The surface covered by the binder lay along the C-terminal helix of the target, a hydrolase from the Terrabacteria group, and spread to a neighbouring loop and a helix near the N-terminus. It offered exposed leucines among charged side chains. The binder was a nanobody that met this surface with its three complementarity-determining regions (CDRs) and part of its framework.

Target sequence: MNCSAVVLDLDGTLLNSEKTVSARSFEAVRDCYMRGMKIIFATARPPRAVKALLPEEFIEWGSFIYYNGAYTQCRHTGIDHHDPIEASLTAEVLRYCLDCEPDLDISLEIMDVWLSHKIYPEETLLKVIDRPQVMPVEELMKREATKILYSGKVNPKPLIEKFGTRLNILVTDNGSLVQISSTAASKENALTRLCERLDIPLEHVAAFGDDYNDIGLFQICGWPVAMGNAVHELKSMSKEITDSNDQDGVALVLERLLLEG

Starting nanobody: EVQVVESGGGLVQPGGSLRLSCAASGFSLSTKADFVGWYRQAPGNQHERVAIINSKGKTLYPDSVKGRFTISRDNAKNTGYLQMNSLKSEDTAVYYCAAYPSEEVRRQYWGQGTQVTVSS

This is the structural model for those sequences.
């Protein structure tokens, strides 16, 4: 395998169940970087969460695809690319959801800023180690959102019927979290843009993932690697299945690549 | 069933040597393992890589052991080895052998571990 770059999903992939990068995984990524491979992180998470979870060295070394591709940032190429939901469509979604369920816990992410109309108890904010900018729903409706989120056990089918051709709607956390983003936002679109600027053919990219939001990466990358804990659909389209995120499955493959290269 | 078992650990003075063995069963270590590795875990720490070797004989060592430790294999005995020279107190750990067969599910099969203690 001729590999010039690796694309690493975080949750369920590079991060173990305790949301840390193991020492073995750190050393494997470091060795790949020191050998000249490009390290690309692709996640649903905002920049602030990535900075809190990853070693500082990875922040310095890596190229970043945040919000499942809605925001791409790379210091090495100068890319700083945002694919927001248009303000009118943000407003339409908020209005629809709150008309259906006025008590719905719905909020926005805008370029690393969490925005909500809800005032959360202090103990809740301390547990999530985060704090929203609080404003009336009418002010949220004026925004171009990077991501719209709502939580709770709400049937997403009516939302998908109304908006599914105009927005990406992803249901996670066993149905308890709905994440909405621009149709222009995808991990694979962001990776394609990034690899063009890095002058790396996608066939020379190894991609690691565990969930449905990694399918697009697996379709375009030359070496898709499914985690042992990955969903069946991802495993069935992978060239390789590694061990789980709790058994250093990423490190296992990277160590093999280092020995081949 | 794929299995590996470590042996050769013990107590040794600084500057001494030990040779660890990794006996494989259920597969051919030299022809069907993508690679074999030695990892170690000191109390309170995570596993760290000590040495890995692939089927073509290429090796990788961290700086902490490079030049002092050598990984190898004996095809006739289906056994991997870790020769540890110039041992230091910081090498004290439980040493684990892991094998990564080239079959359909890429899992590591870990041994039970063997204690290495370096003390004066």
């Amino acid at each position: 395998m001729n590999c010039s770059a690796v694309v690493l999903d975080l949750d369920g992939t590079l991060l173990n169940s305790e949301k840390t990068v193991s020492a073995r995984s750190f050393e494997a990524v470091r060795d790949c970087y020191m050998r000249g491979m490009k390290i690309i992180f692709a996640t649903a998470r905002p920049p602030r969460a990535v900075k809190a979870l990853l070693p500082e060295e990875f922040i310095e070394w890596g190229s970043f695809i945040y919000y499942n591709g809605a925001y791409t940032q790379c210091r090495h190429t100068g890319i700083d690319h945002h694919d927001p939901i248009e303000a009118s469509l943000t407003a339409e979604v908020l209005r629809y959801c709150l008309d259906c369920e006025p008590d719905l816990d719905i909020s926005l992410e805008i370029m690393d800023v969490w925005l909500s109309h809800k005032i959360y108890p202090e103990e809740t904010l301390l547990k999530v180690i985060d704090r929203p900018q609080v404003m009336p729903v009418e002010e949220l409706m004026k925004r171009e959102a990077t991501k719209i989120l709502y939580s709770g056990k709400v049937n997403p089918k009516p939302l998908i019927e109304k908006f599914g051709t105009r927005l990406n709607i992803l249901v996670t956390d066993n149905g308890s979290l709905v994440q909405i983003s621009s149709t222009a936002a995808s991990k694979e679109n962001a990776l394609t843009r990034l690899c063009e600027r890095l002058d790396i053919p996608l066939e020379h990219v190894a991609a690691f993932g565990d969930d449905y939001n990694d399918i697009g990466l697996f379709q375009i990358c030359g070496w898709p690697v499914a985690m042992g804990n990955a969903v069946h659909e991802l495993k069935s389209m992978s060239k390789e299945i590694t061990d789980s995120n709790d058994q250093d499955g990423v490190a296992l493959v990277l160590e093999r690549l280092l020995l081949e290269g | 069933e794929v299995q590996v078992v470590e042996s050769g650990g013990g107590l040794v003075q600084p500057g001494g040597s030990l040779r660890l063995s990794c006996a494989a069963s259920g597969f051919s270590l030299s022809t069907k393992a993508d690679f074999v590795g030695w990892y170690r875990q000191a109390p309170g720490n995570q596993h760290e890589r000590v040495a890995i070797i692939n089927s073509k004989g290429k090796t990788l060592y961290p700086d902490s052991v490079k030049g002092r430790f050598t990984i190898s294999r004996d095809n006739a005995k289906n056994t991997g080895y870790l020769q540890m020279n110039s041992l230091k107190s910081e090498d004290t750990a439980v040493y684990y052998c892991a094998a990564y067969p080239s079959e359909e599910v890429r899992r590591q099969y870990w041994g039970q571990g063997t204690q290495v203690t370096v003390s004066s």

Structures and outcomes alike were computed, so every effect on binding should be read as a prediction. Residues are numbered sequentially along each chain, not by an antibody scheme. Every edit was made in the nanobody, and each variant was compared with the template, meaning the best design up to that point.

## Variant 1: Ile52 to Tyr

Changing Ile52 to Tyr in CDR2 made the nanobody far less likely to bind, by the model. The isoleucine had rested against target Glu255 and Leu259 on the C-terminal helix. The variant could not be placed reliably, perhaps because a broad ring did not fit where a compact, branched side chain had sat.

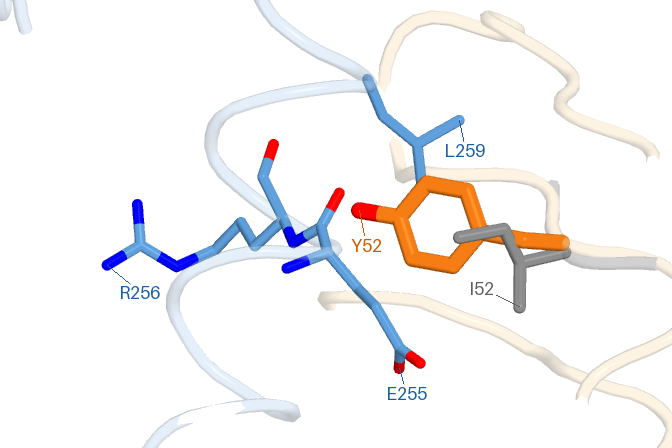
Ile52 (gray) to Tyr (orange), overlaid on the template pose, with target Glu255, Arg256 and Leu259 in blue. Each close-up shows one of several predicted models, with close polar atoms joined by dashes; only those that persist from model to model count as bonds in the text.

## Variant 2: Tyr100 to Phe

With Tyr100 to Phe in CDR3, the modelled interface deteriorated sharply. Tyr100 had lain against target Leu252, and no dependable arrangement emerged for the variant. The edit removed only a hydroxyl group, and that packing contact did not explain so large an effect.

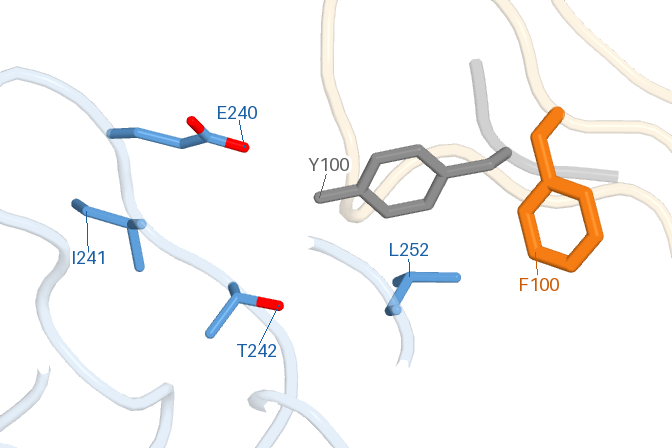
Tyr100 to Phe, with target Glu240, Ile241, Thr242 and Leu252.

## Variant 3: Ile52 to Trp

Ile52 to Trp was predicted to diminish binding greatly. The contacts with target Glu255 and Leu259 gave way to an uncertain placement. Tryptophan is hydrophobic but much larger than isoleucine, which suggested that nonpolar character alone was not enough here.

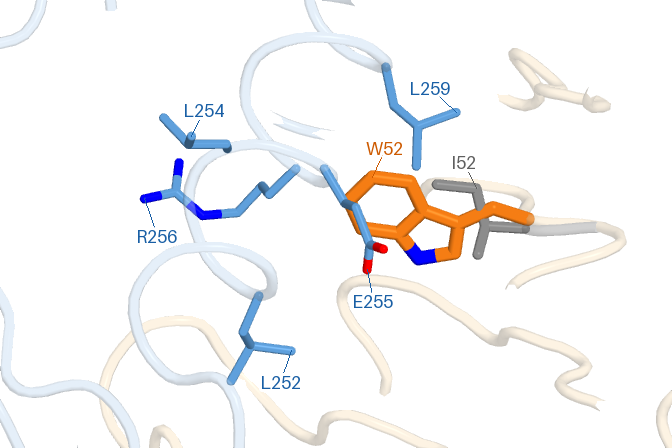
Ile52 to Trp on the template pose, beside target Glu255, Arg256 and Leu259.

## Variant 4: Phe35 to Trp

The variant carrying Phe35 to Trp in CDR1 was expected to be a much weaker binder. Phe35 had touched target Leu252, Arg256 and Leu259, which line one face of the helix. The model found no convincing complex with tryptophan, whose double ring may have held the nanobody away from that face.

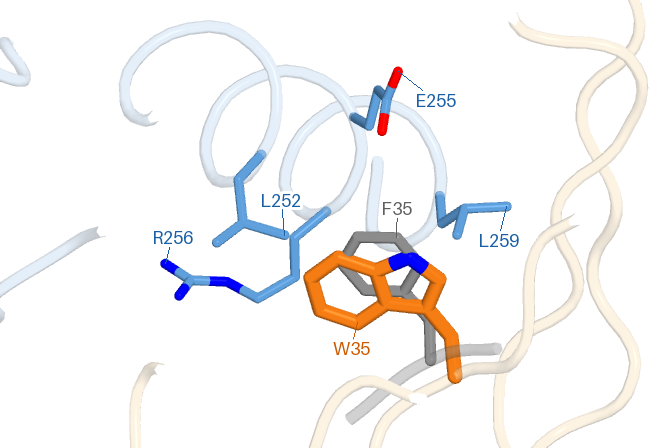
Phe35 to Trp, with target Leu252, Glu255, Arg256 and Leu259.

## Variant 5: Lys58 to Pro

Lys58 to Pro, in CDR2, was expected to reduce affinity severely. The lysine had leaned on target Leu259, plausibly through its hydrocarbon stem, whereas the variant had no settled position. Proline lacks that reach and restricts the backbone, and either property could have mattered.

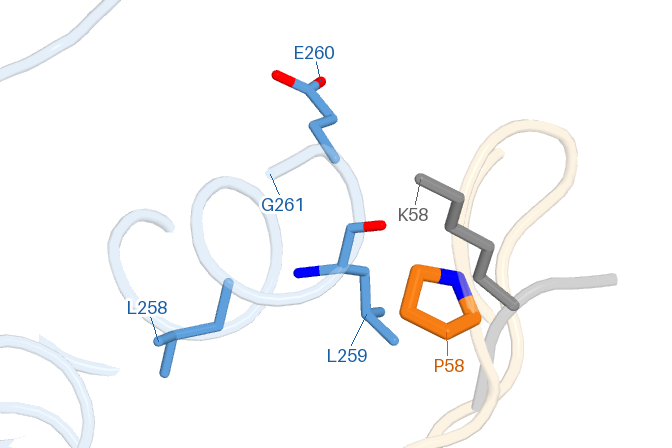
Lys58 to Pro on the template pose, near target Leu258, Leu259 and Glu260.

## Variant 6: Arg106 to Asp

After Arg106 to Asp in CDR3, the model judged binding far less likely. Arg106 had run along target Glu240, Ile241 and Thr242, forming a salt bridge with Glu240 and main-chain hydrogen bonds with Ile241 and Asp243. It also sat near the like charge of target Arg256. No reliable complex remained with aspartate, so any relief of that repulsion was probably outweighed by bringing a short, negative side chain to an acidic loop.

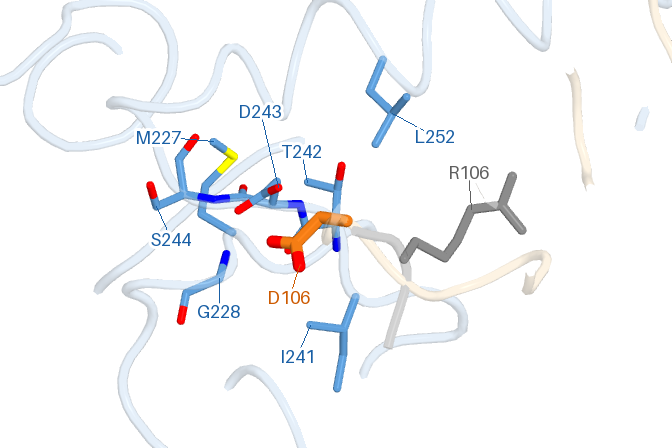
Arg106 to Asp on the template pose, with target Ile241, Thr242 and Asp243.

## Variant 7: Ile52 to Glu

Ile52 to Glu caused the modelled interface to deteriorate badly. A carboxylate replaced the hydrocarbon that had met target Glu255 and Leu259, and the nanobody's placement became uncertain. Repulsion from Glu255 was possible, although the neutral replacements had also fared poorly, pointing to a loss of close fit.

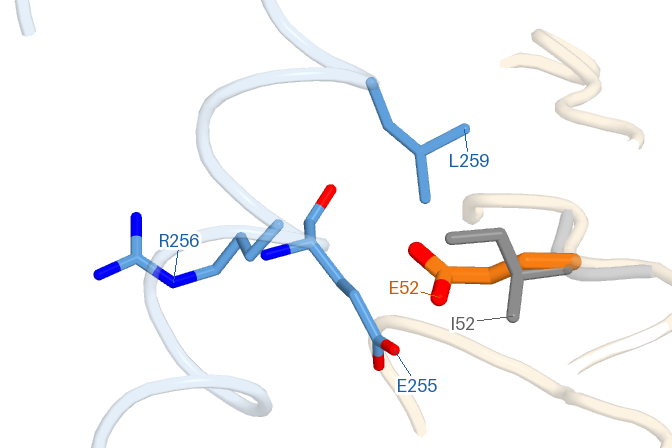
Ile52 to Glu on the template pose, facing target Glu255, Arg256 and Leu259.

## Variant 8: Ile52 to Arg

Ile52 to Arg gave what was expected to be a far weaker binder. Arginine could in principle have paired with target Glu255, yet no trustworthy complex appeared. Aromatic, acidic and basic replacements had now all lost to isoleucine, suggesting that its compact nonpolar shape beside target Leu259 was what counted.

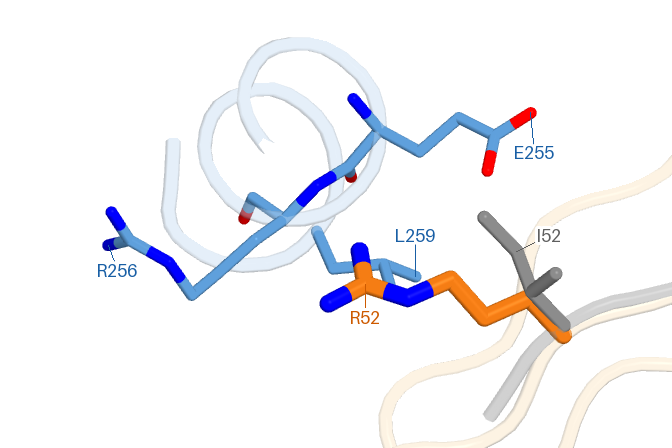
Ile52 to Arg on the template pose, with target Glu255, Arg256 and Leu259.

## Variant 9: Leu60 to Ser and Arg107 to Tyr

Together, Leu60 to Ser in CDR2 and Arg107 to Tyr in CDR3 were predicted to diminish binding drastically. Leu60 had made a hydrophobic contact with target Leu258, while Arg107 had only grazed target Asp243. Small, polar serine would be a poor substitute in a leucine pair, but the variant could not be positioned and the two effects could not be separated.

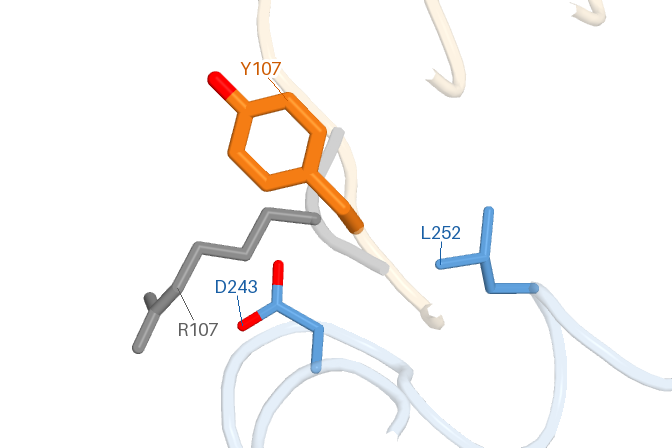
Arg107 to Tyr on the template pose, with target Asp243 and Leu252.

## Variant 10: Arg107 to Phe

On its own, Arg107 to Phe was expected to reduce affinity greatly. The arginine's glancing contact with target Asp243 did little to explain why the complex became uncertain. The result did suggest that an aromatic residue here could have harmed the previous variant regardless of the edit at position 60.

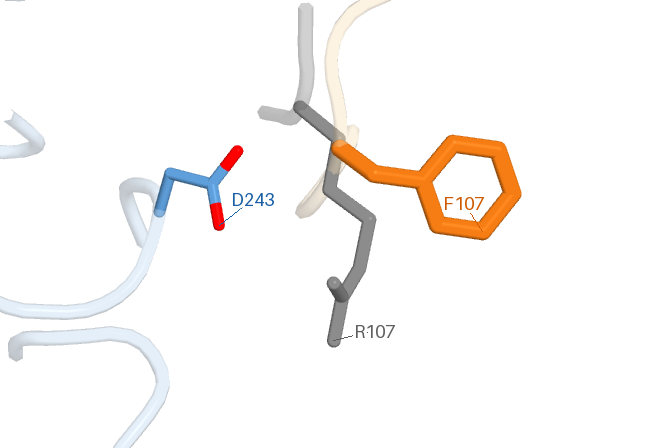
Arg107 to Phe on the template pose, beside target Asp243.

## Variant 11: Tyr100 to Trp and Arg106 to Asn

Combining Tyr100 to Trp with Arg106 to Asn left the nanobody much less likely to bind, by the model. One edit enlarged the ring next to target Leu252, and the other removed the charge that had paired with target Glu240. Either could have accounted for the lack of a well-defined complex.

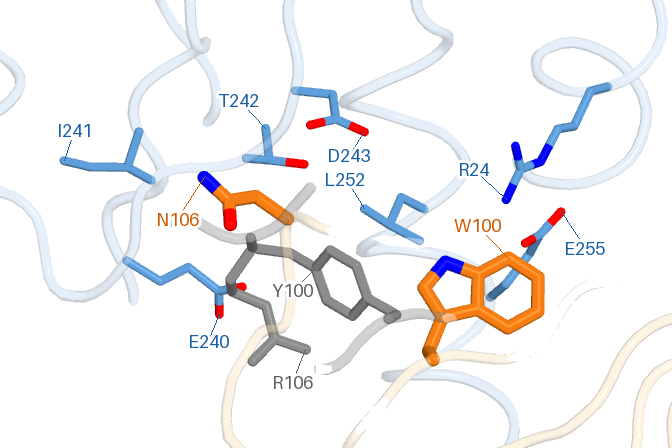
Tyr100 to Trp and Arg106 to Asn, with target residues including Glu240, Ile241 and Leu252.

## Variant 12: Tyr100 to Trp

With Tyr100 to Trp alone, the modelled interface again deteriorated steeply. No dependable contact replaced the one with target Leu252, possibly because the larger ring could not be accommodated. Tryptophan was thus sufficient for a large predicted loss, leaving the effect of Asn106 unknown. The starting nanobody remained the template.

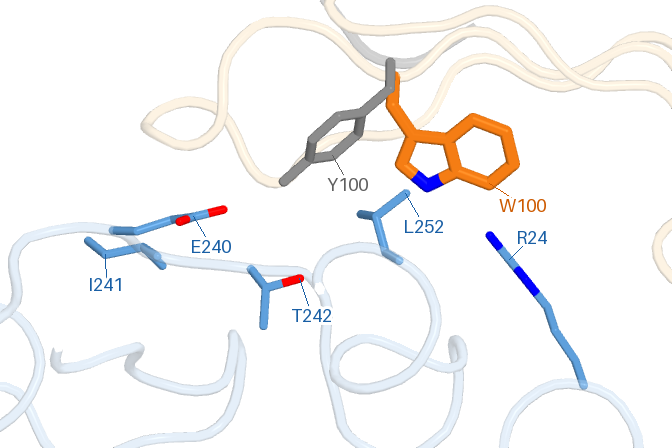
Tyr100 to Trp on the template pose, near target Arg24, Ile241 and Leu252.

## Variant 13: Phe35 to Ile

Phe35 to Ile was predicted to boost binding, and this variant became the template. Isoleucine kept the contacts with target Arg256 and Leu259 but gave up the one with Leu252. Taken with the tryptophan result, this suggested that a smaller hydrophobic residue let the nanobody settle more comfortably on the helix. Touching more residues did not necessarily mean a better fit.

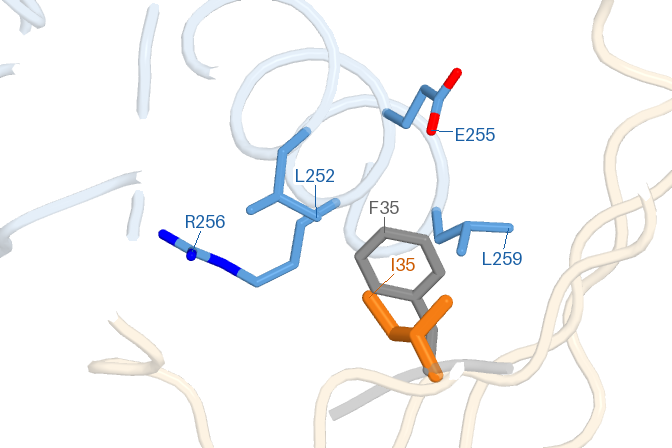
Phe35 to Ile, with target Leu252, Glu255, Arg256 and Leu259.

## Variant 14: Gln108 to Tyr

The nanobody with Gln108 to Tyr in CDR3 was expected to be a much weaker binder than the new template. In that template, Gln108 lay against target Leu252 and hydrogen-bonded to target Arg24, to the backbone of Gln247 and, through its own backbone, to Asp243. The variant had no clear placement. A rigid phenol probably could not reproduce the geometry of a flexible amide that both donates and accepts hydrogen bonds.

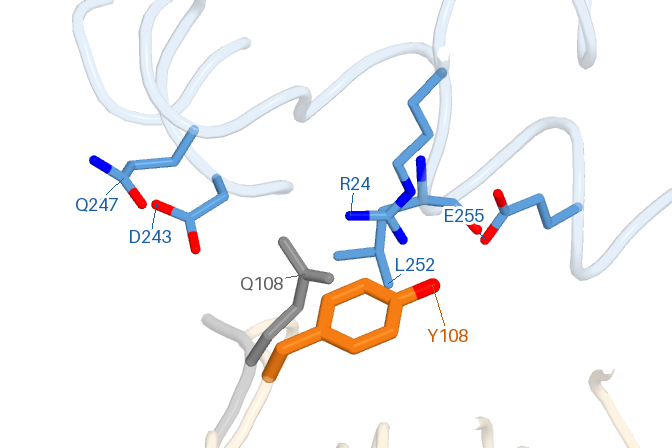
Gln108 to Tyr on the template pose, with target Arg24, Asp243, Gln247 and Leu252.

## Variant 15: Lys56 to Glu and Tyr100 to Val

Lys56 to Glu in CDR2, paired with Tyr100 to Val, was expected to enhance affinity greatly, and both edits were carried forward. Position 56 made no lasting target contact before or after. Valine retained the contact with target Leu252 but lost a hydrogen bond to Glu255 that Tyr100 had made in the Ile35 template.

Elsewhere, binder Arg49 came against target Glu255, binder Val105 met target Ile241, and binder Arg106 regained its salt bridge with target Glu240. Binder Asn54 lost a hydrogen bond to the backbone of target Leu259. Removing the aromatic ring may have let the interface reseat, although neither edit was tested alone.

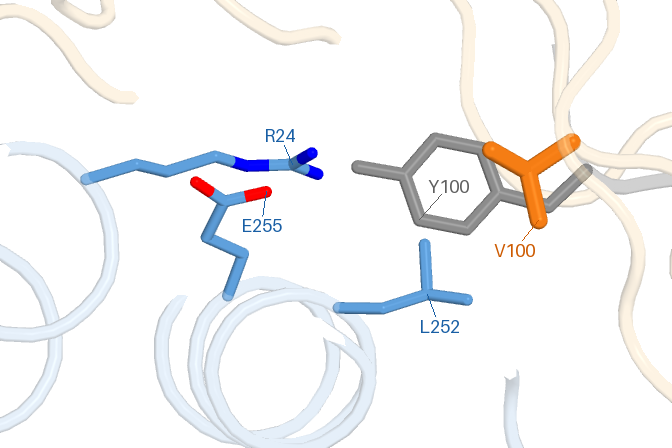
Tyr100 to Val, with target Arg24, Leu252 and Glu255.

## Variant 16: Ser30 to Gly and Glu104 to Gly

Ser30 to Gly in CDR1 and Glu104 to Gly in CDR3 left predicted binding essentially unchanged, so the template was kept. Ser30 had no persistent partner, Glu104 had merely brushed target Ile241, and neither glycine engaged the target steadily. Binder Arg106 gained a main-chain hydrogen bond with target Asp243 and a contact with Leu252, while binder Gln108 lost its bonds to target Asp243 and Gln247. These shifts may have offset one another.

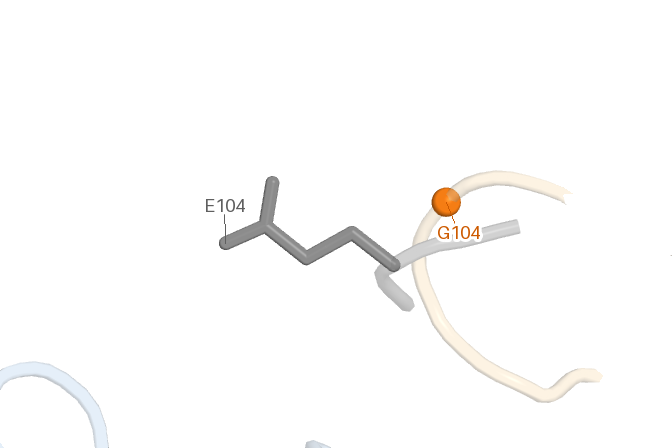
Glu104 to Gly, with no target residue near enough to be drawn.

## Variant 17: Glu104 to Arg

With Glu104 to Arg, the modelled interface improved, and the edit was kept. Where glutamate had hardly reached target Ile241, arginine lay against target Lys239 and Ile241, hydrogen-bonded to the backbones of Lys235 and Ser238, and paired its main chain with that of Ile241. Its long side chain ends in hydrogen-bond donors well suited to backbone carbonyls at the end of a helix. Since the glycine variant had removed the acid without benefit, these new contacts were the likelier source of the gain.

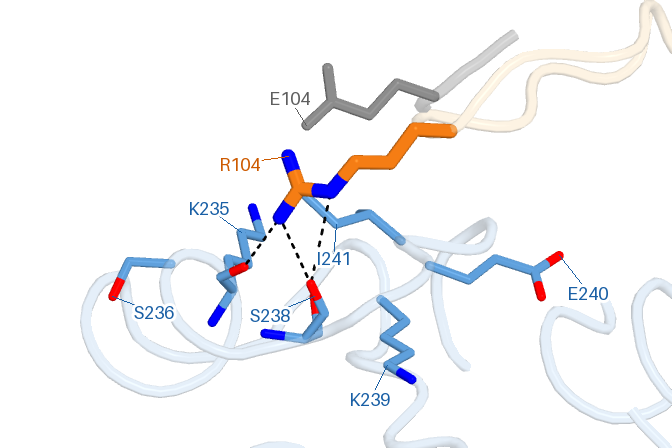
Glu104 to Arg, with target Lys235, Ser238, Lys239 and Ile241.

## The resulting design

Variant 17 ranked highest and was expected to be a far stronger binder than the start. It carried Phe35 to Ile, Lys56 to Glu, Tyr100 to Val and Glu104 to Arg, and its interface was modelled with confidence.

Final nanobody: EVQVVESGGGLVQPGGSLRLSCAASGFSLSTKADIVGWYRQAPGNQHERVAIINSEGKTLYPDSVKGRFTISRDNAKNTGYLQMNSLKSEDTAVYYCAAVPSERVRRQYWGQGTQVTVSS

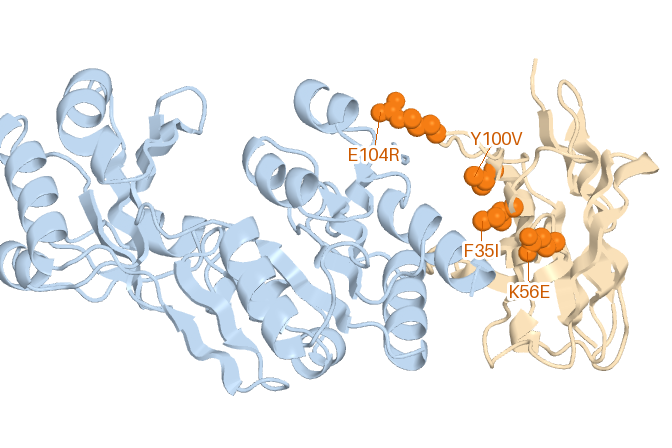
The final complex, with the target in pale blue, the nanobody in pale orange and the side chains that differ from the start as orange spheres.

## What the target wanted from a binder

On the target's C-terminal helix, the predictions favored compact aliphatic side chains: binder Ile35 and Ile52 against Leu259, and binder Val100, introduced alongside Glu56, against Leu252. Binder Asn54, Lys58 and Leu60 completed the cover over target Leu258 and Leu259.

Along the adjoining loop, they favored long, positive side chains, with binder Arg104 reaching the target backbone and binder Arg106 pairing with target Glu240. Binder Gln108 supplied an amide for target Arg24. In the unedited framework, Tyr39 hydrogen-bonded to target Arg24 and Glu255, Gln46 bonded to the backbone of target Ala23, and Arg49 paired with target Asp31.

The predictions argued against tryptophan at binder position 35, phenylalanine or tryptophan at 100, aromatic or charged residues at 52, proline at 58, aspartate at 106, phenylalanine at 107 and tyrosine at 108. Overall, they favored modestly sized hydrophobic residues over the leucines, surrounded by polar side chains long enough to reach their partners.